# Mutational analysis of a nanobody against a bacterial COQ10 START domain protein

The target is a bacterial coenzyme Q-binding protein COQ10 START domain-containing protein.

Target sequence: MSKVSISKTIDIPAKHFYAVVCDFEKYPEFISEITSAKTVSKKKEQVSFTLNLMKTFHYTLQFRTLENREVSWEMVESNLFKKNSGCWTLEPQNGKTKVTYTLDVEFGFFAPSMIVNAMVKKDMPRVVDRFETRSQALSKVK

Starting nanobody, numbered sequentially along the chain: QVQLVESGGGLVQPGRSLRLSCAASGYTGDLLLTAWYRQAPGKQRELVASISIYDVTAYADSVKGRFTISRDNGKNTVYLQMNSLKPEDTAVYYCNVSIDNYWGQGTQVTVSS

The two are predicted to dock like this:
């Protein structure tokens, strides 16, 4: 199976990190590869993302949330991914938060799962750092 | 139009080295995932090495430690450095841009006494 996970304890309250993760339409402000994020169904919590790499890719995710504790998703459609599901799990710890980030990704083109998993595993710390940095920046403004 | 131009194949003695190149044109940005495959006569095409846009690499066990995949930022060119070549490395080597499933024509590598 292609599920990959990383955990990190960050000096940010769970409530604040959760708010950043759930502000999907702001992702282009701090994730440079994402050029657009648009809510396409508020009832279903579906968000369409545009990713600008070697060409333009899109993917639509269906989110589910547990307030301040969990944000998970499944893929609705994409021209890049065959499968894209994941989860942020937030555990409060003395004013800090243990964040667990889990991904299960398959591309719609042939790529051995071992290569995909290695690629995803190397990128995951960078993703966590981007959300951490964004959360820190927004906390300082307050 | 997408084009893949492969070069660097040839006939060499065991223990020698070759460097394969794959120039990819027709893309406006860096390639997400590029790979080298090989196919020996009578066998199925097998993955040799791959490299991602983030320089994440993977190798077949049979070439690990002997082959190195790399890429040239901004040129969309991918290389395969093949050291300590063995007769079992004899094959047609193909470059592949994975997302569009484009293939080059292949370049022959023959390792023989």
């Amino acid at each position: 199976m292609s599920k990959v996970s990383i955990s990190k304890t960050i000096d940010i309250p769970a409530k604040h990190f959760y708010a950043v993760v759930c502000d999907f339409e702001k992702y282009p402000e701090f994730i440079s590869e994402i050029t657009s994020a648009k809510t396409v169904s508020k009832k279903k919590e579906q968000v369409s993302f545009t990713l600008n790499l070697m060409k333009t890719f899109h993917y639509t995710l269906q989110f589910r949330t547990l307030e301040n504790r969990e944000v998970s998703w499944e893929m609705v459609e994409s021209n890049l991914f065959k499968k894209n599901s994941g989860c942020w799990t937030l555990e409060p710890q003395n004013g800090k938060t243990k964040v667990t980030y889990t991904l299960d990704v398959e591309f719609g083109f042939f790529a051995p799962s071992m290569i995909v998993n290695a690629m995803v595993k190397k990128d995951m710390p960078r993703v966590v750092d981007r959300f951490e940095t964004r959360s820190q920046a927004l906390s300082k403004v307050k | 139009q997408v084009q893949l131009v492969e070069s660097g194949g040839g006939l060499v003695q065991p223990g020698r080295s070759l460097r394969l190149s794959c120039a990819a044109s027709g893309y406006t940005g860096d390639l997400l995932l590029t790979a080298w495959y090989r196919q020996a006569p009578g066998k199925q095409r097998e993955l040799v090495a791959s490299i991602s846009i983030y320089d994440v690499t993977a190798y077949a066990d049979s070439v690990k430690g002997r082959f190195t995949i790399s890429r040239d930022n901004g040129k969309n060119t991918v290389y395969l450095q093949m050291n300590s070549l063995k007769p079992e490395d004899t094959a047609v080597y193909y470059c592949n841009v994975s997302i569009d499933n484009y293939w080059g024509q292949g370049t022959q590598v023959t390792v023989s006494s």

All structures and binding outcomes described here are computed, not measured.

## Round 1

With Ser98 to Arg in CDR3, the binder is predicted to underperform the starting design, which serves as the first reference. Neither molecule can be placed reliably on the target, so no contact explains the cost of this long, positively charged side chain.

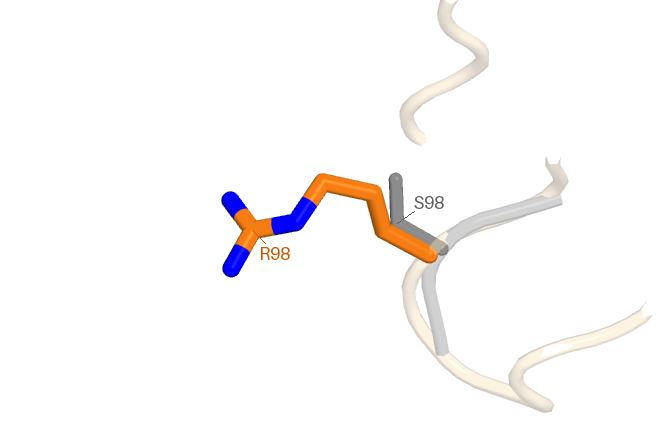
Ser98 to Arg, with the old side chain in gray and the new in orange; target residues, blue in other close-ups, are too distant to be drawn. In every panel, a dashed line is a polar contact in that particular model; some don't hold up in repeat predictions, and the text doesn't count them.

## Round 2

Tyr54 to Asp in CDR2, together with Asp100 to Leu in CDR3, disfavors predicted binding. The pair removes an aromatic ring and moves a negative charge between loops, but without a dependable binding geometry the cause remains open.

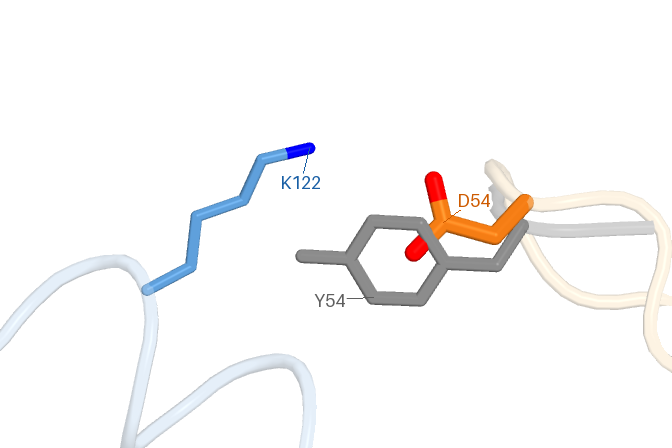
Tyr54 to Asp, shown with target Lys122.

## Round 3

For the variant combining Ser50 to Arg in CDR2 with Asp100 to Asn in CDR3, computed binding is worse. Both mutations make the binder more positive, although its placement is too uncertain to tie the result to any target residue.

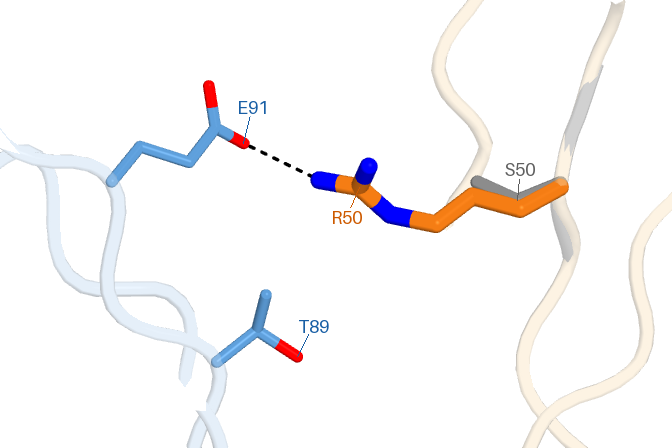
Ser50 to Arg, shown with target Thr89 and Glu91.

## Round 4

Ser98 to Leu and Asp100 to Tyr are evaluated together, and this binder is predicted to bind more weakly than the reference. A bulkier, more hydrophobic CDR3 still yields no well-defined complex, and the starting design is retained.

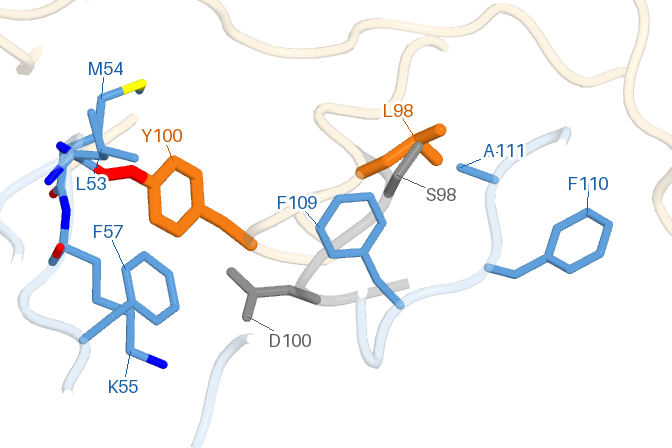
Ser98 to Leu and Asp100 to Tyr, with target residues including Met54, Phe57 and Phe109.

## Round 5

With Ser52 to Phe and Ile53 to Phe in CDR2, the binder is expected to outbind the reference. A defined interface now appears: Phe52 lies against target Phe107, Phe109, Ile115 and Met119, while Phe53 meets target Leu53, Phe107 and Met119.

This target surface is aromatic and aliphatic, and the rings plausibly bury more of it than a small polar serine and a branched isoleucine can. Their separate contributions are unresolved here, and both pass into the new reference.

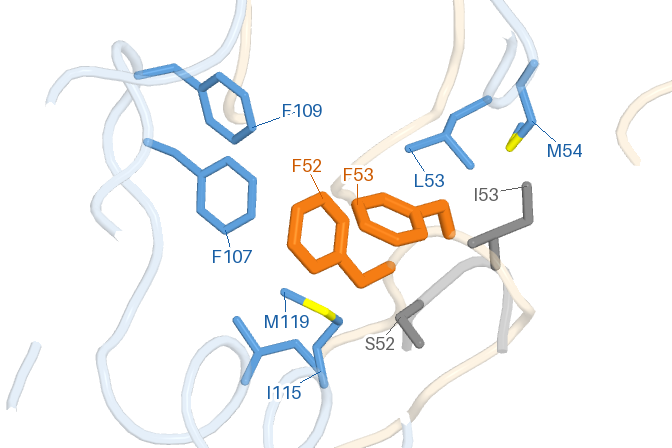
Ser52 to Phe and Ile53 to Phe, with target residues including Leu53, Phe107, Phe109 and Met119.

## Round 6

Asp30 to Leu and Leu33 to Met in CDR1, with Val56 to Phe in CDR2, strongly disfavor predicted binding. In the reference, Asp30 rests on target Met54, Leu33 on target Phe109, Ala111 and Ile115, and Val56 on the target helix at Ala118, Met119 and Lys122. The variant has no reliable placement. A ring at position 56 may crowd the helix, though either CDR1 mutation could also be responsible.

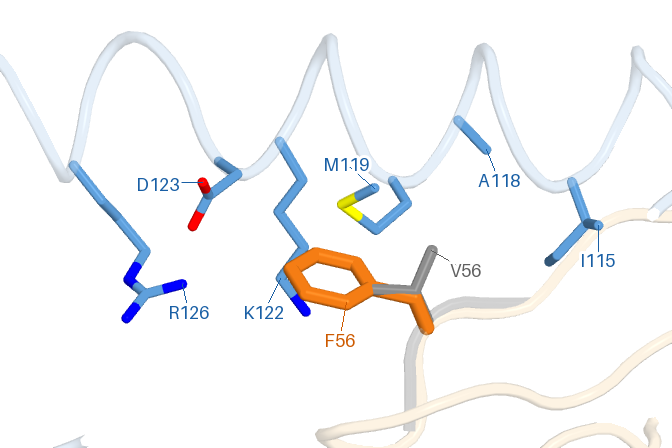
Val56 to Phe, with target residues including Ala118, Met119 and Lys122.

## Round 7

For the variant carrying Leu33 to Trp, Ser50 to Leu and Tyr54 to Asp, modelled binding is far worse. Reference Tyr54 hydrogen-bonds to target Glu33 and also contacts target Leu53 and Arg126, while binder Leu33 and Ser50 both touch target Ile115. The defined complex is lost, perhaps because aspartate repels Glu33 or because the larger side chains compete for room around Ile115.

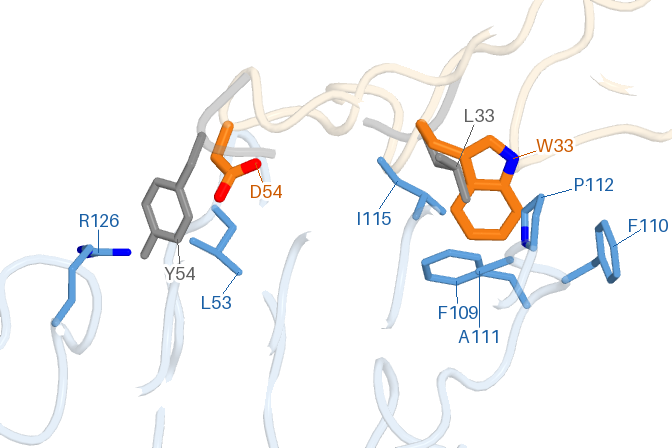
Tyr54 to Asp and Leu33 to Trp, with target residues including Leu53, Phe109, Ile115 and Arg126.

## Round 8

Phe52 to Ser and Tyr54 to Phe give a binder predicted to bind far more weakly than the reference. The first removes the ring from the hydrophobic patch around target Phe107 and Met119, and the second deletes the hydroxyl that can bond to target Glu33. No clear binding mode survives, suggesting that binder Phe53 cannot hold the site by itself.

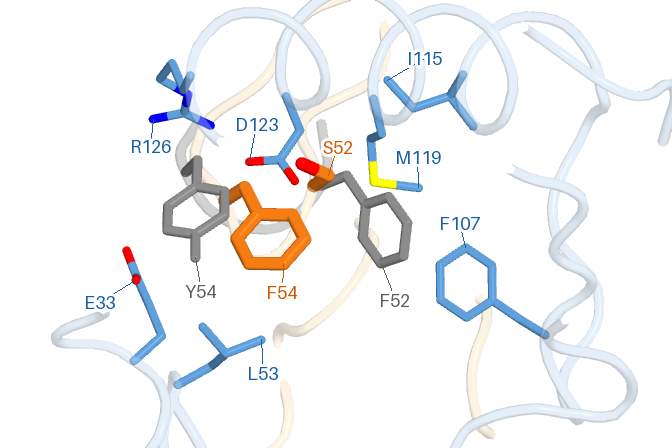
Phe52 to Ser and Tyr54 to Phe, with target residues including Glu33, Phe107 and Met119.

## Round 9

With Leu31 to Phe, Leu33 to Arg and Ile99 to Val, the binder is predicted to fall far below the reference. Beforehand, Leu31 only grazes target Met54, whereas Leu33 and Ile99 both lean on target Phe109. Burying arginine's charge there is probably costly, and valine has less reach, but the variant's uncertain position prevents a firm explanation.

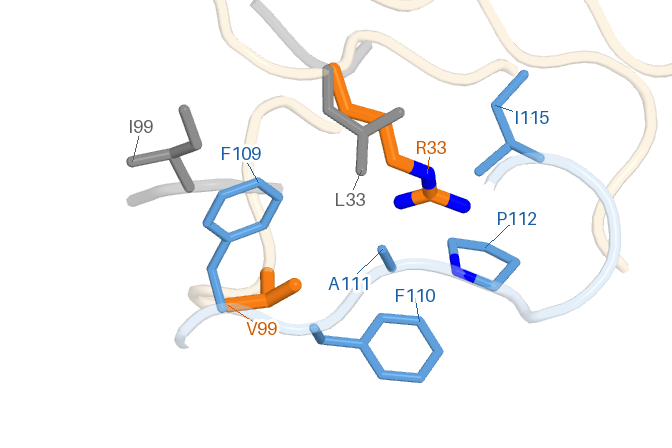
Leu33 to Arg and Ile99 to Val, with target residues including Phe109, Ala111 and Ile115.

## Round 10

Phe52 to Trp and Val56 to Leu within CDR2 sharply disfavor computed binding. The original side chains both contact target Met119, and their replacements remain hydrophobic but are larger. The variant lacks a settled orientation, which may mean that space along this target helix is limited.

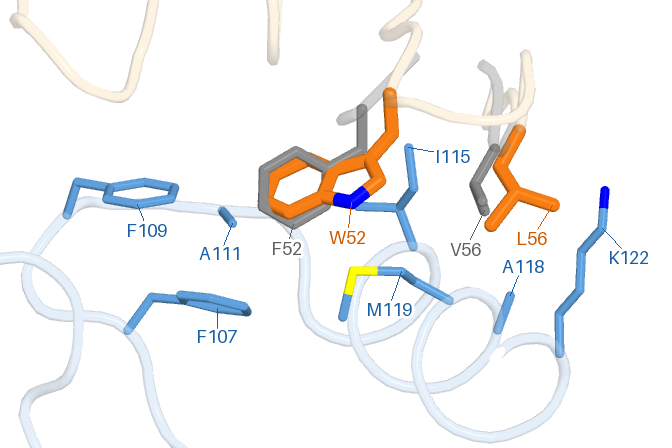
Phe52 to Trp and Val56 to Leu, with target residues including Phe107, Ile115 and Met119.

## Round 11

For the variant with Leu32 to Ala and Phe53 to His, predicted binding is far worse. Alanine removes most of the side chain that reaches target Phe57, and histidine offers a smaller, more polar ring to target Leu53, Phe107 and Met119. Reduced hydrophobic burial could explain why no dependable complex emerges. The round 5 design remains the reference.

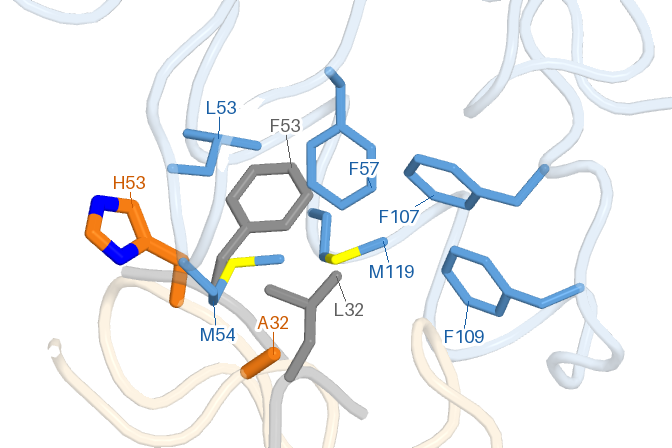
Leu32 to Ala and Phe53 to His, with target residues including Leu53, Phe57 and Phe107.

## Round 12

Leu32 to Ile is evaluated alone, and this binder is predicted to bind more strongly than the reference. Where leucine contacts target Phe57, isoleucine also reaches target Met54 and Lys55. Nearby, binder Phe53 exchanges target Met119 for Phe57, and binder Tyr54 stops packing against target Glu33.

The two isomers differ in where they branch, so the gain probably reflects a better fit of shape between CDR1 and this target loop. Ile32 is carried forward.

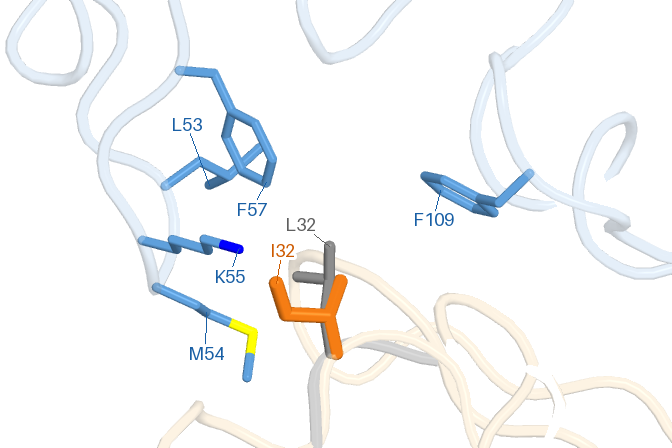
Leu32 to Ile, with target residues including Met54, Lys55 and Phe57.

## Round 13

With Val56 to Thr, Ser98 to Gly and Ile99 to Phe, the binder is expected to outbind the reference. Threonine, similar in shape to valine, keeps the contacts with target Ala118, Met119 and Lys122. Ser98 only brushes target Phe109 and Phe110, and glycine brushes just the latter. Phe99 retains target Phe109 and adds Phe57. Elsewhere, binder Phe53 picks up target Phe107, as in round 5, and binder Tyr54 gains target Met119.

Extended aromatic packing by Phe99 is a plausible cause, but no mutation is isolated. All three enter the reference.

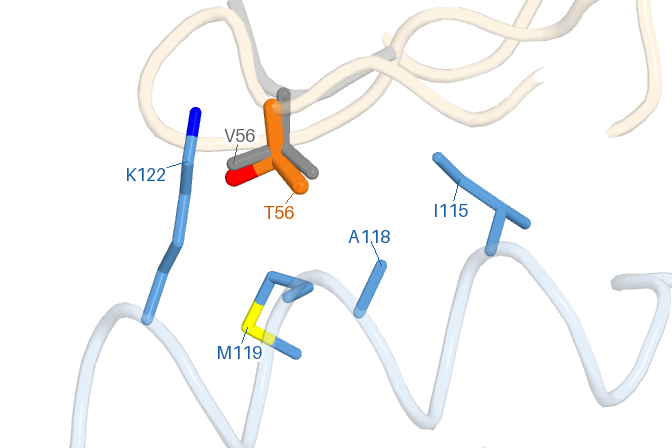
Val56 to Thr, shown with target Ile115, Ala118, Met119 and Lys122.

## Round 14

Phe52 to Leu strongly disfavors predicted binding. The reference ring sits among target Phe107, Phe109, Ile115, Val116 and Met119, and with leucine the binder can no longer be placed with confidence. This single mutation suggests that hydrophobicity is insufficient here, and that the site needs the breadth and flatness of a phenyl ring.

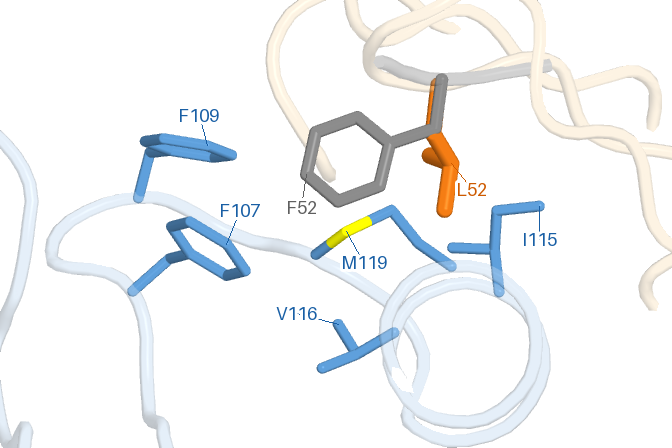
Phe52 to Leu, shown with target Phe107, Phe109, Ile115, Val116 and Met119.

## Round 15

For the Phe53 to Pro variant, modelled binding is far worse. Phe53 spans target Leu53, Met54, Phe57, Leu80 and Phe107, whereas proline leaves no well-defined interface. Its compact ring probably cannot fill that space, and its constrained backbone may also distort CDR2.

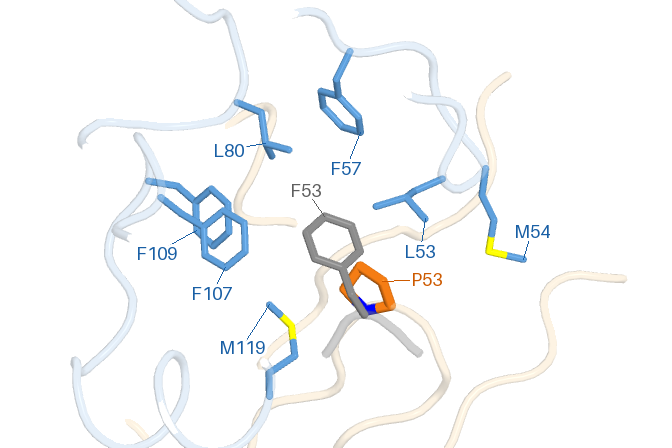
Phe53 to Pro, with target residues including Leu53, Phe57, Leu80 and Phe107.

## Round 16

Phe53 to Met, Thr56 to Asp and Asn96 to Met give a binder predicted to bind far more weakly than the reference. Flexible methionine replaces the ring beside target Leu80 and Phe107, while aspartate brings charge toward target Ala118 and Met119, albeit with Lys122 nearby. Asn96 has only glancing contact with target Phe110, making the CDR2 mutations the likelier causes, but the variant has no reliable geometry to confirm this.

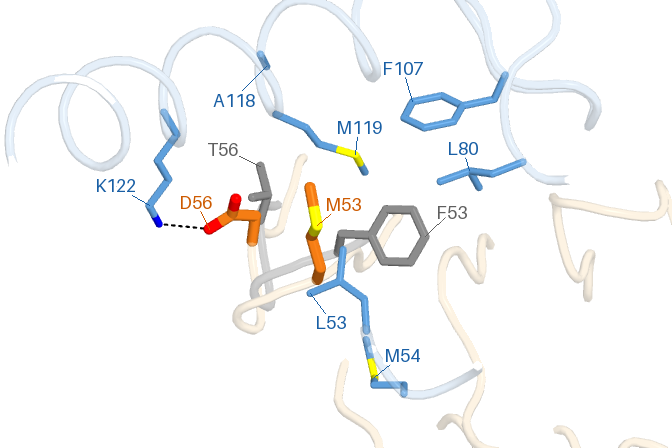
Phe53 to Met and Thr56 to Asp, with target residues including Leu80, Phe107, Met119 and Lys122.

## Round 17

With Asp30 to Ser, Phe53 to Leu and Gly98 to Thr, the binder is predicted to underperform the reference by a wide margin. Of the ring's former partners, leucine keeps only target Leu53. Ser30 barely reaches target Met54, on which Asp30 rests, and Thr98 remains peripheral. Binder Ile32 loses target Lys55, and binder Tyr54 trades target Leu53 and Met119 for Glu33. A new hydrogen bond from binder Thr56 to target Asp123 apparently fails to offset the lost packing.

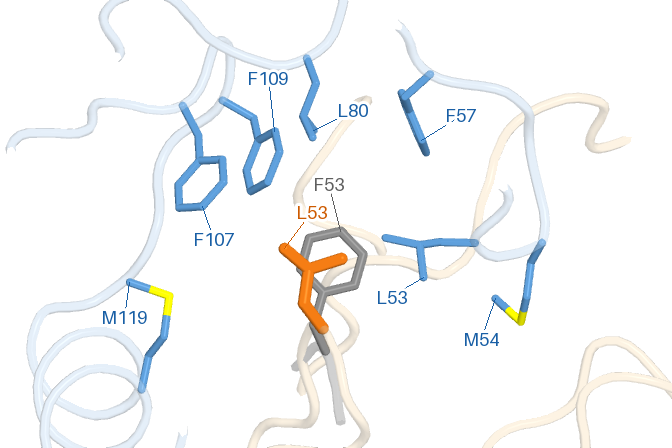
Phe53 to Leu, with target residues including Leu53, Met54, Phe57 and Phe107.

## Round 18

Leu33 to Tyr with Gly98 to Asp strongly disfavors computed binding. Tyr33 contacts target Ile115 instead of Phe109 and Ala111, and Asp98 finds no stable partner. Binder Phe99 leaves target Phe57 for Ala111 and Pro112, while binder Ser50 and Thr56 lose target Ile115 and Lys122, respectively. Although binder Tyr54 gains a hydrogen bond to target Asp123, the added bulk or charge seems to disturb packing across the interface. Neither mutation is kept.

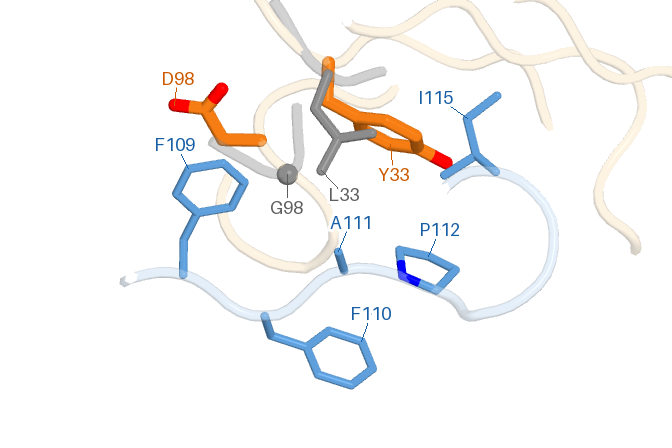
Leu33 to Tyr and Gly98 to Asp, with target residues including Phe109, Ala111 and Ile115.

## The final design and the target's preferences

The best design is that of round 13, predicted to bind far better than the start. It carries Leu32 to Ile, Ser52 to Phe, Ile53 to Phe, Val56 to Thr, Ser98 to Gly and Ile99 to Phe.

Final sequence: QVQLVESGGGLVQPGRSLRLSCAASGYTGDLILTAWYRQAPGKQRELVASIFFYDTTAYADSVKGRFTISRDNGKNTVYLQMNSLKPEDTAVYYCNVGFDNYWGQGTQVTVSS

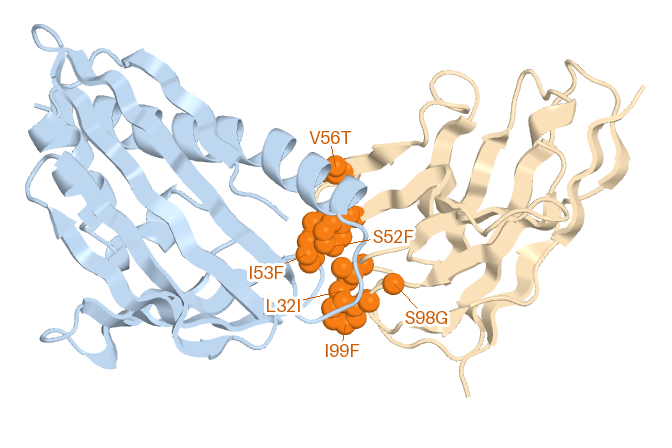
The final complex, with the target in pale blue, the binder in pale orange and side chains that differ from the start as orange spheres.

The predictions favor closely fitted hydrophobic packing, centered on phenylalanines at binder positions 52 and 53. The first engages target Phe107, Phe109 and the helix from Ile115 to Met119, and the second covers the adjoining patch around target Leu53, Phe57 and Leu80. Around them, the favored binder has isoleucine at 32 against target Met54 and Lys55, leucine at 33 against target Phe109 and Ala111, and phenylalanine at 99 bridging target Phe57 and Phe109. Binder Tyr54 and a compact, branched threonine or valine at 56 line the helix. Binder Asp30, Ser50 and Ala58, with framework Leu47 and Arg71, complete the interface.

The predictions argue most directly against replacing either central phenylalanine. More tentatively, since the evidence comes mainly from combined mutations, they disfavor added bulk or charge at binder positions 33, 56 and 98, the loss of Tyr54, and the exchange of hydrophobic packing for an isolated hydrogen bond.